User: How can an antibody grip a surface that mixes exposed hydrophobic side chains with charged loops? The target is a DUF3024 domain-containing protein from Alphaproteobacteria: MYDLRMLYDETVARIEAFDDANGGGVGSYKNKGSCHLYLLETEAPIARLKPTGNGDEVRLGYWSHRRKWEDIDDMGGVVMPLDDALEFIANEAIFWTWT
The starting Fv, numbered sequentially along each chain, is: VH: QVQLQESGPGLVKPSETLSLTCAVSGYPSLKGVVFGWIRQPPGKGLEWIGSIIANGNANYNPSLKSRVTISVDTSKNQFSLKLSSVTAADTAVYYCAGGLLFKPGSLNWGQGTLVTVSS VL: QSVLTQPPSVSAAPGQKVTISCSGSSSNVNLSGVSWYQQLPGTAPKKLIYDVKYRPSGIPDRFSGSKSGTSATLGITGLQTGDEADYYCGTLDSNKNLVFGGGTKLEIK

In silico complex, binder last:
């Protein structure tokens, strides 16, 4: 029997908890170590969270007009702890452009 | 139309704090912008110092992190650099810059200001 | 020095083509998001290329970028005397910090 904690993703669980506390409706999936946020109703992309390897810090990415996930490019991009990133995404209208 | 302009003392004594301000204009809102500082020693290459966004979240080059503070004052449309305990190795042209978060290649640079660290 | 290696200089005649290379000095440098910057004499740098191959608005298509393995390349065709400048590559290192190459001086002879 596999240890279920080996299949548990703490980052995804924290994202789901934040979403539940803020009205729900946001899904997430992992791809190549990054978490991708999308609107459950429409599948519209919201944001990408790429772990930096330093604690719970994530690098923010977005769905571009080139129809791909991209990091914010300039000045080394935008990096912050996960809960700060979720709060920032929730409060920045630009992440909801495709919804 | 976007303009960034560095200001501050051009001469700083060793062991003191280098302090610069960047005045920003031409952005509709500072909330959609990442700001940063880059330096270039005379005749040498570029070195990233750090960045900041309007909510105060900042990121720093690890080689400088223990000596660097970047701050933003949205009421004044300014952001700043403080670099403590300077030596002659900190002599450089200091550039401020800003880029729109979701517009790659939107980076605008100030003209740069030379800061000399000398007794 | 820099963790990104560029040749110190390259030269070519007007109308010709030149390439400028940018290599990681170790396996801990990722070039997947590399940018290129032009610094004309006495001016601030300007971004020419981002994310390996894309040009910002206003950059002519005679500037191009590519990547192979641990090396990135800036290509400039139809060289003009106004292209004489220092050229820098920049990318994220393994710790996600922005690093620049040492720069390449392009001379137009």
């Amino acid at each position: 029997m596999y240890d279920l904690r080996m299949l548990y993703d703490e980052t995804v669980a924290r994202i789901e908890a934040f979403d539940d506390a803020n009205g729900g409706g946001v899904g997430s999936y992992k791809n190549k170590g990054s978490c991708h946020l999308y609107l459950l109703e429409t599948e519209a992309p919201i944001a990408r969270l790429k772990p930096t390897g330093n604690g719970d810090e994530v690098r923010l990415g977005y769905w571009s007009h080139r129809r791909k996930w991209e990091d914010i490019d300039d000045m080394g991009g935008v990096v912050m702890p996960l809960d700060d990133a979720l709060e920032f995404i929730a409060n920045e209208a630009i992440f909801w452009t495709w919804t | 139309q976007v303009q960034l302009q560095e200001s501050g003392p051009g001469l700083v004594k060793p062991s003191e704090t280098l302090s610069l301000t960047c005045a920003v204009s031409g952005y509709p809102s500072l909330k959609g912008v990442v700001f940063g500082w880059i330096r270039q020693p005379p005749g040498k290459g570029l070195e990233w110092i750090g960045s900041i966004i309007a909510n105060g979240n900042a990121n720093y080059n690890p080689s400088l992190k223990s000596r660097v503070t970047i701050s933003v004052d949205t009421s004044k449309n300014q952001f700043s650099l403080k670099l403590s305990s300077v030596t002659a190795a900190d002599t450089a042209v200091y550039y401020c810059a800003g880029g729109l978060l979701f517009k790659p290649g939107s980076l605008n640079w100030g003209q740069g200001t030379l800061v000399t660290v000398s007794s | 020095q820099s963790v990104l290696t560029q040749p110190p200089s390259v030269s070519a005649a007007p109308g010709q083509k030149v390439t400028i290379s940018c290599s990681g000095s170790s396996s801990n440098v990722n070039l997947s998001g590399v940018s290129w910057y032009q610094q004309l004499p006495g001016t601030a740098p300007k971004k020419l290329i981002y994310d390996v191959k894309y040009r910002p608005s206003g950059i002519p298509d005679r500037f191009s970028g590519s990547k192979s393995g641990t090396s990135a390349t800036l290509g400039i065709t139809g060289l003009q005397t106004g292209d004489e400048a220092d050229y820098y590559c920049g990318t994220l290192d393994s710790n996600k910090n922005l690093v620049f190459g040492g720069g390449t001086k392009l001379e137009i002879k």

Advisor: It has to cover the greasy groups without burying charges that lack partners. At the start, heavy V34, I38, A97 and L107 and light L98 surround target M75, heavy F102 lies against target Y62, I72, I94 and F95, and light K47 pairs with target D74. All structures and binding effects discussed here come from prediction, not measurement.

User: What does heavy S51A + light Y54H + light L92I + light L98V do?

Advisor: It ranks far worse, with no reliable pose. Alanine lacks the hydroxyl that lets heavy S51 hydrogen-bond to the target M75 backbone, and valine shortens light L98 beside that methionine. The other mutations alter residues touching target R66, R59 and G76, so no single cause stands out.

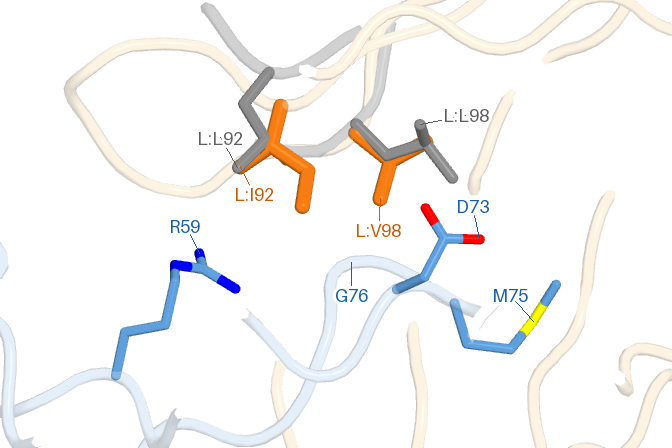
Light L92I and L98V on the parent's pose near target R59, M75 and G76, with old side chains gray, new ones orange and target residues blue. In every panel, a dashed line is a polar contact in that particular model; the text follows the consensus of the predictions, so the two can differ.

User: And heavy F35I + heavy F102L + light Y54L + light L92F?

Advisor: Predicted affinity is far lower, and the placement is uncertain. Heavy F102 loses the ring that meets the target's aromatic patch, and light Y54 the ring against target R66. Either could matter, as could the accompanying mutations.

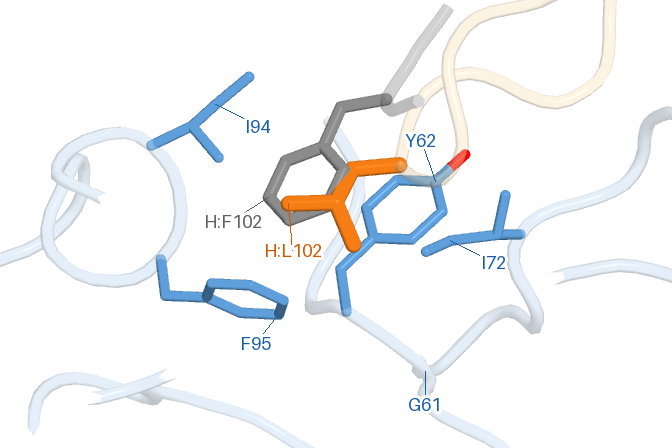
Heavy F102L on the parent's pose near target Y62, I72, I94 and F95.

User: What about heavy F102I alone?

Advisor: This is expected to be a far weaker binder, and no dependable complex emerges. Isoleucine is hydrophobic too, but presumably cannot match a flat ring against target Y62 and F95.

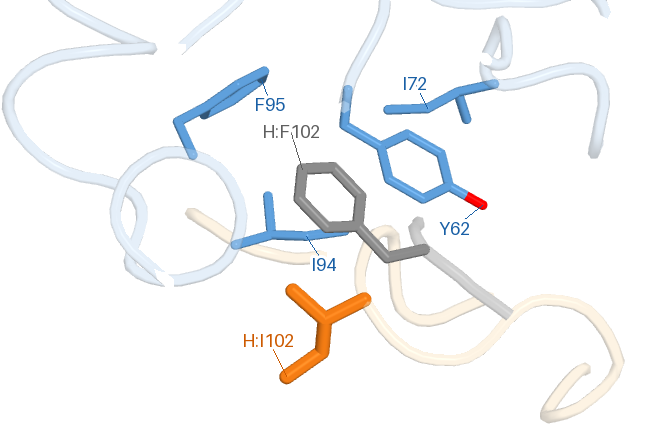
Heavy F102I beside target Y62, I72, I94 and F95.

User: How does heavy V34P + heavy G36V + heavy N57V + light D51E fare?

Advisor: It ranks far worse and cannot be placed with confidence. Proline and valine may distort or crowd CDR-H1 near target M75, while heavy N57 loses its amide beside target M80. Glutamate keeps the charge with which light D51 pairs with target R66 and K68, but also the potential repulsion from target E70.

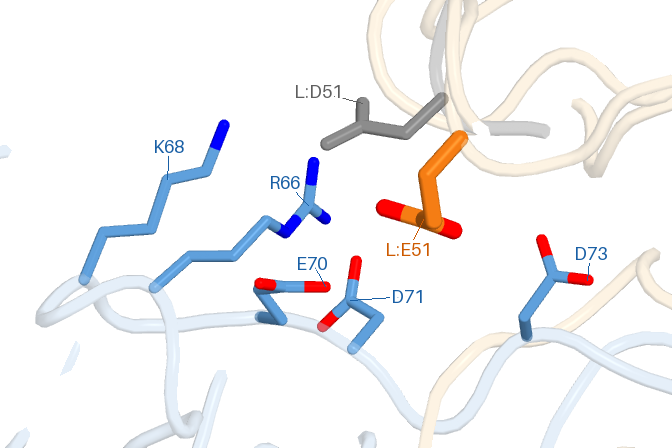
Light D51E on the parent's pose near target R66, K68 and E70.

User: And heavy G36D + light Y50F?

Advisor: The variant is predicted to bind far more weakly, without a trustworthy pose. Heavy G36 only grazes target M75, and light Y50 target R66. A carboxylate near the enclosed methionine seems costlier than a lost hydroxyl, though the pair doesn't separate them.

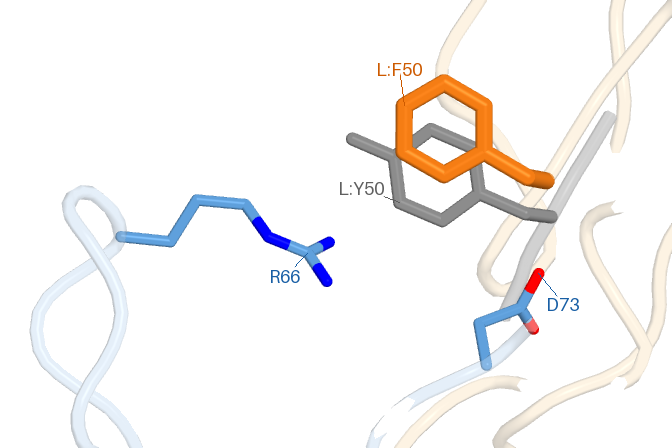
Light Y50F on the parent's pose near target R66 and D73.

User: What happens with heavy F35Y?

Advisor: Predicted affinity is higher, and this becomes the parent. Both rings only brush target M75, so the contacts don't explain the gain.

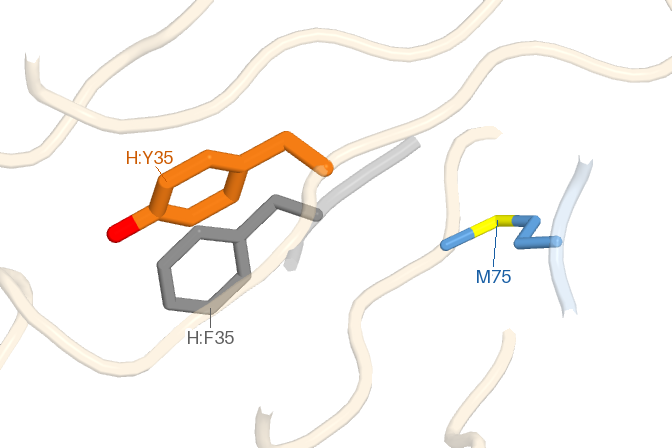
Heavy F35Y beside target M75.

User: What of heavy I53W + heavy G98N + light K96W + light L98Q?

Advisor: It ranks far worse, leaving the binding mode unresolved. Bulky tryptophans replace heavy I53, against target V78 and F88, and light K96, against target R59. Light L98 turns polar beside target M75, and heavy G98, with no lasting contact, gains a side chain. Crowding is plausible but unproven.

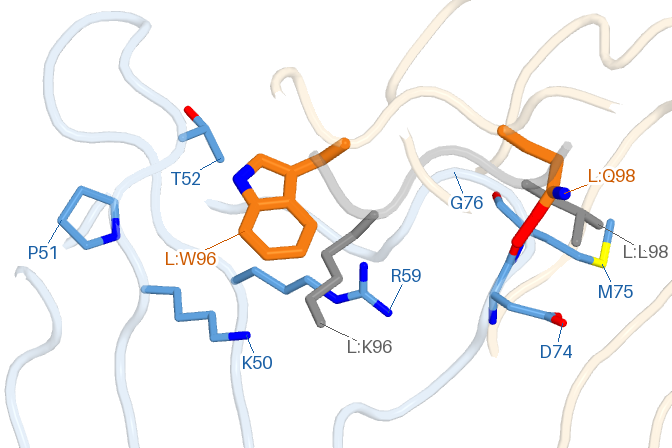
Light K96W and L98Q near target T52, R59 and M75.

User: And heavy F102V?

Advisor: Predicted affinity is far lower, with no credible pose. Like isoleucine, valine is branched and smaller than phenylalanine, which suggests that the patch around target Y62, I94 and F95 needs more than hydrophobicity.

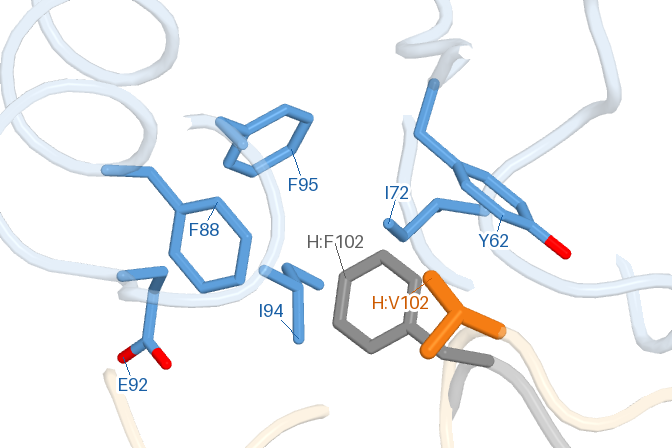
Heavy F102V beside target Y62, I72, I94 and F95.

User: How about heavy V34I + heavy G99P?

Advisor: A far weaker binder is expected, and its orientation is uncertain. Isoleucine adds bulk where heavy V34 meets target M75. Heavy G99 has no persistent contact, but proline could bend CDR-H3 out of shape.

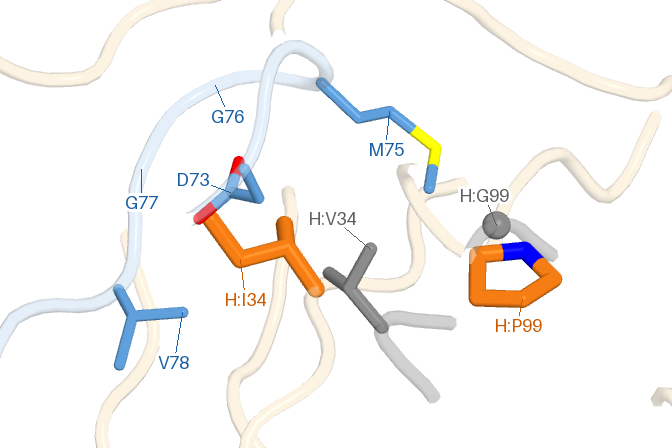
Heavy V34I and G99P on the parent's pose near target M75, G76 and G77.

User: What does heavy Y35F + heavy L101F give?

Advisor: It is predicted to bind far more tightly and becomes the parent. Heavy F101 keeps leucine's contacts with target I72 and F88 and adds V78, while heavy N55 now meets target F88. Heavy Y35F simply restores the starting residue, still skimming target M75, so the gain points to heavy L101F, probably through fuller hydrophobic packing.

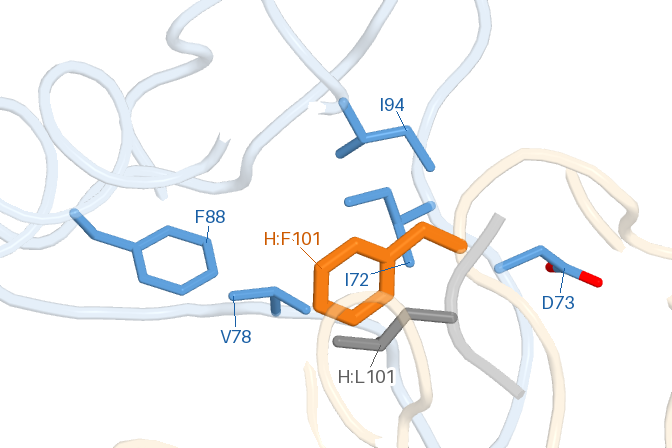
Heavy L101F among target I72, V78 and F88.

User: And heavy N57S + heavy L100F?

Advisor: This ranks far worse. The shorter serine only grazes target V79 and M80, whereas heavy N57 rests against M80. Heavy F100 loses leucine's faint touch on target D74. Heavy W48 gains contact with target M75, apparently without compensating.

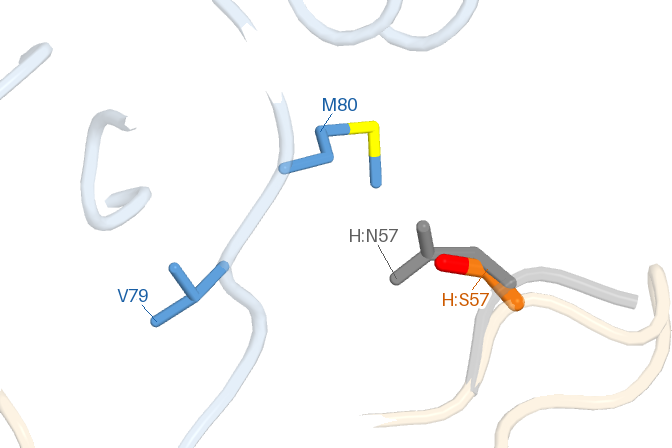
Heavy N57S beside target V79 and M80.

User: What about heavy N55D + heavy L100F + heavy S106G + light L98M?

Advisor: Predicted affinity is far lower, and no pose is convincing. Aspartate puts a charge where heavy N55 meets target F88, and light L98M reshapes the surroundings of target M75. Heavy L100 and S106 scarcely reach target D74. Heavy L100F recurs from the previous variant, making it suspect, but it never appears alone.

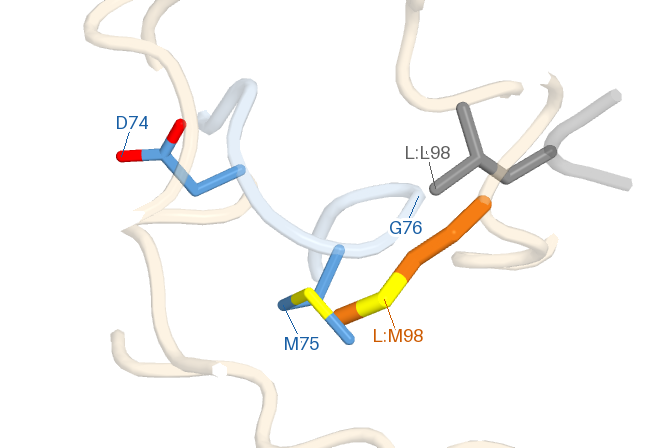
Light L98M on the parent's pose near target D74, M75 and G76.

User: How does heavy A58T + heavy L100P + light L31I + light D51S do?

Advisor: It is expected to be a stronger binder, and all these mutations carry forward. In the parent, light D51 lies near target E70 without its original salt bridges; serine removes that like-charge encounter and brushes target R66. The other new residues make no sustained contact. Heavy W48 engages target M75 and G76, while some contacts go, including light K47's salt bridge to target D73. Charge relief may help, but the credit can't be divided.

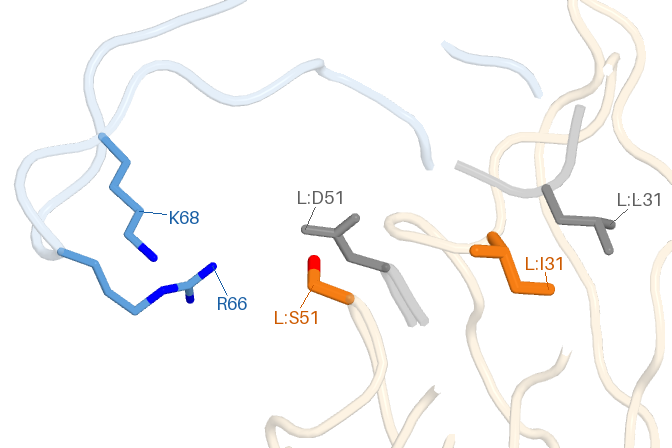
Light D51S and L31I near target R66 and K68.

User: And light L98R?

Advisor: It ranks about the same, so the parent stays. Arginine gives up packing on target M75 for a salt bridge and backbone hydrogen bond with target D73. The trade seems roughly even.

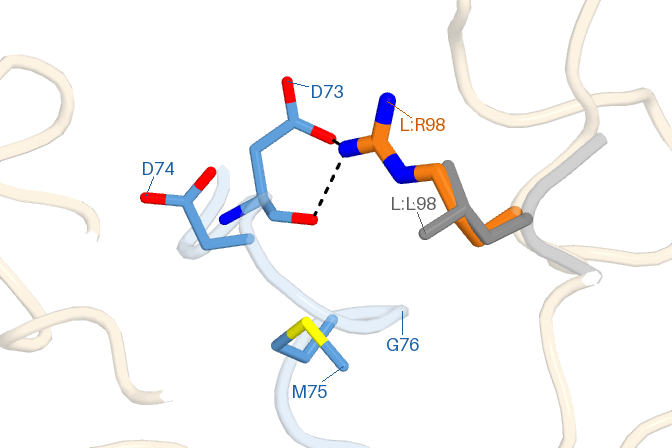
Light L98R near target D73 and M75.

User: What happens with heavy I53L + heavy N55E?

Advisor: The pair is predicted to bind far more weakly. Leucine still meets target V78 and F88. Glutamate still touches F88, but brings negative charge near target E92. Repulsion is the likelier cause, though leucine's shape may contribute.

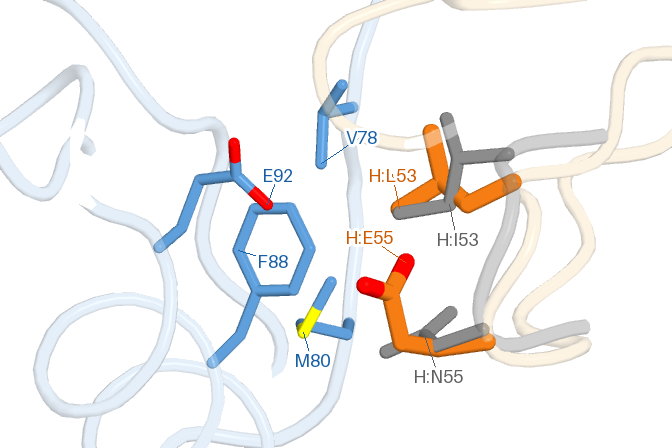
Heavy I53L and N55E near target V78, F88 and E92.

User: And heavy L107R + light K96Q?

Advisor: Predicted affinity is lower. Heavy R107 forms a salt bridge with target D74 but no longer packs against M75, which heavy I38 also leaves. Light Q96 exchanges a salt bridge to target E57 for hydrogen bonds with target R59 and G77. The new polar contacts apparently don't repay those losses.

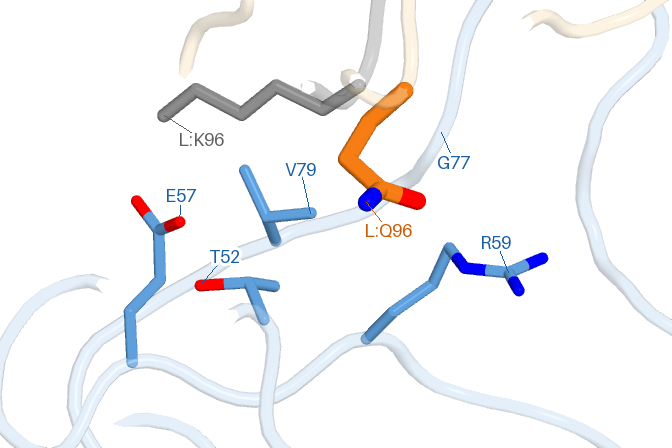
Light K96Q near target E57, R59 and G77.

User: What about heavy F101M?

Advisor: Predicted affinity is essentially unchanged, and phenylalanine stays. Methionine keeps target I72, V78 and F88 and trades F95 for I94, while heavy N55 loses target F88. A long, flexible hydrophobe seems to serve as well as a ring here.

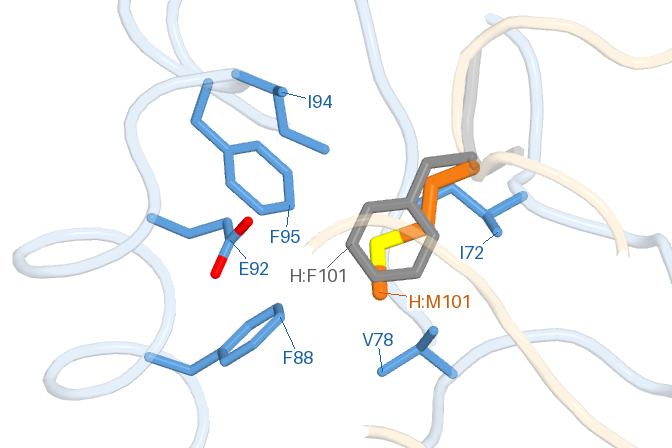
Heavy F101M among target I72, V78, F88 and I94.

User: And light L92Y?

Advisor: It is predicted to bind more tightly and is kept. Leucine lies against target R59, D73 and G76; tyrosine retains R59 and hydrogen-bonds to target K50 and D71. Its hydroxyl probably suits this charged edge, even though heavy S51 loses its hydrogen bond to target M75.

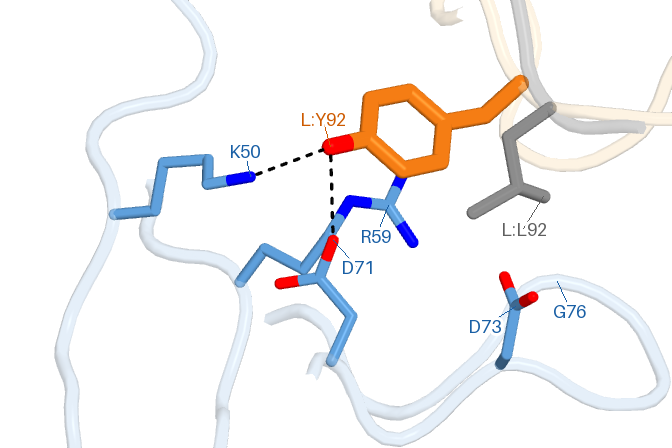
Light L92Y near target K50, R59 and D71.

User: Which design is best overall?

Advisor: That variant, which ranks far better than the start and has a confidently predicted interface. It carries heavy A58T + heavy L100P + heavy L101F + light L31I + light D51S + light L92Y: VH: QVQLQESGPGLVKPSETLSLTCAVSGYPSLKGVVFGWIRQPPGKGLEWIGSIIANGNTNYNPSLKSRVTISVDTSKNQFSLKLSSVTAADTAVYYCAGGPFFKPGSLNWGQGTLVTVSS VL: QSVLTQPPSVSAAPGQKVTISCSGSSSNVNISGVSWYQQLPGTAPKKLIYSVKYRPSGIPDRFSGSKSGTSATLGITGLQTGDEADYYCGTYDSNKNLVFGGGTKLEIK

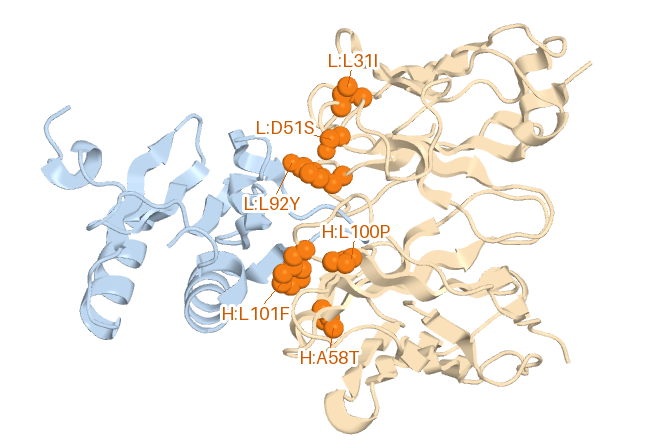
The final complex, with the target pale blue, the binder pale orange and side chains that differ from the start as orange spheres.

User: So what does this target want from a binder?

Advisor: The predictions favor phenylalanine at heavy 102, against target Y62, I94 and F95, and phenylalanine or methionine at heavy 101, against target I72, V78 and F88. They favor a largely hydrophobic enclosure for target M75, from heavy V34, I38, W48, A97 and L107 and light L98, although the last tolerates arginine. At the polar edge they favor tyrosine at light 92, and the best design keeps light K47 paired with target D74 and heavy N57 and N59 bonded to the target V79 backbone.

They disfavor smaller branched residues at heavy 102. Less certainly, since the evidence comes from combined mutations, they argue against acids near target E92 or E70, phenylalanine at heavy 100, and crowding or stripping the enclosure around target M75.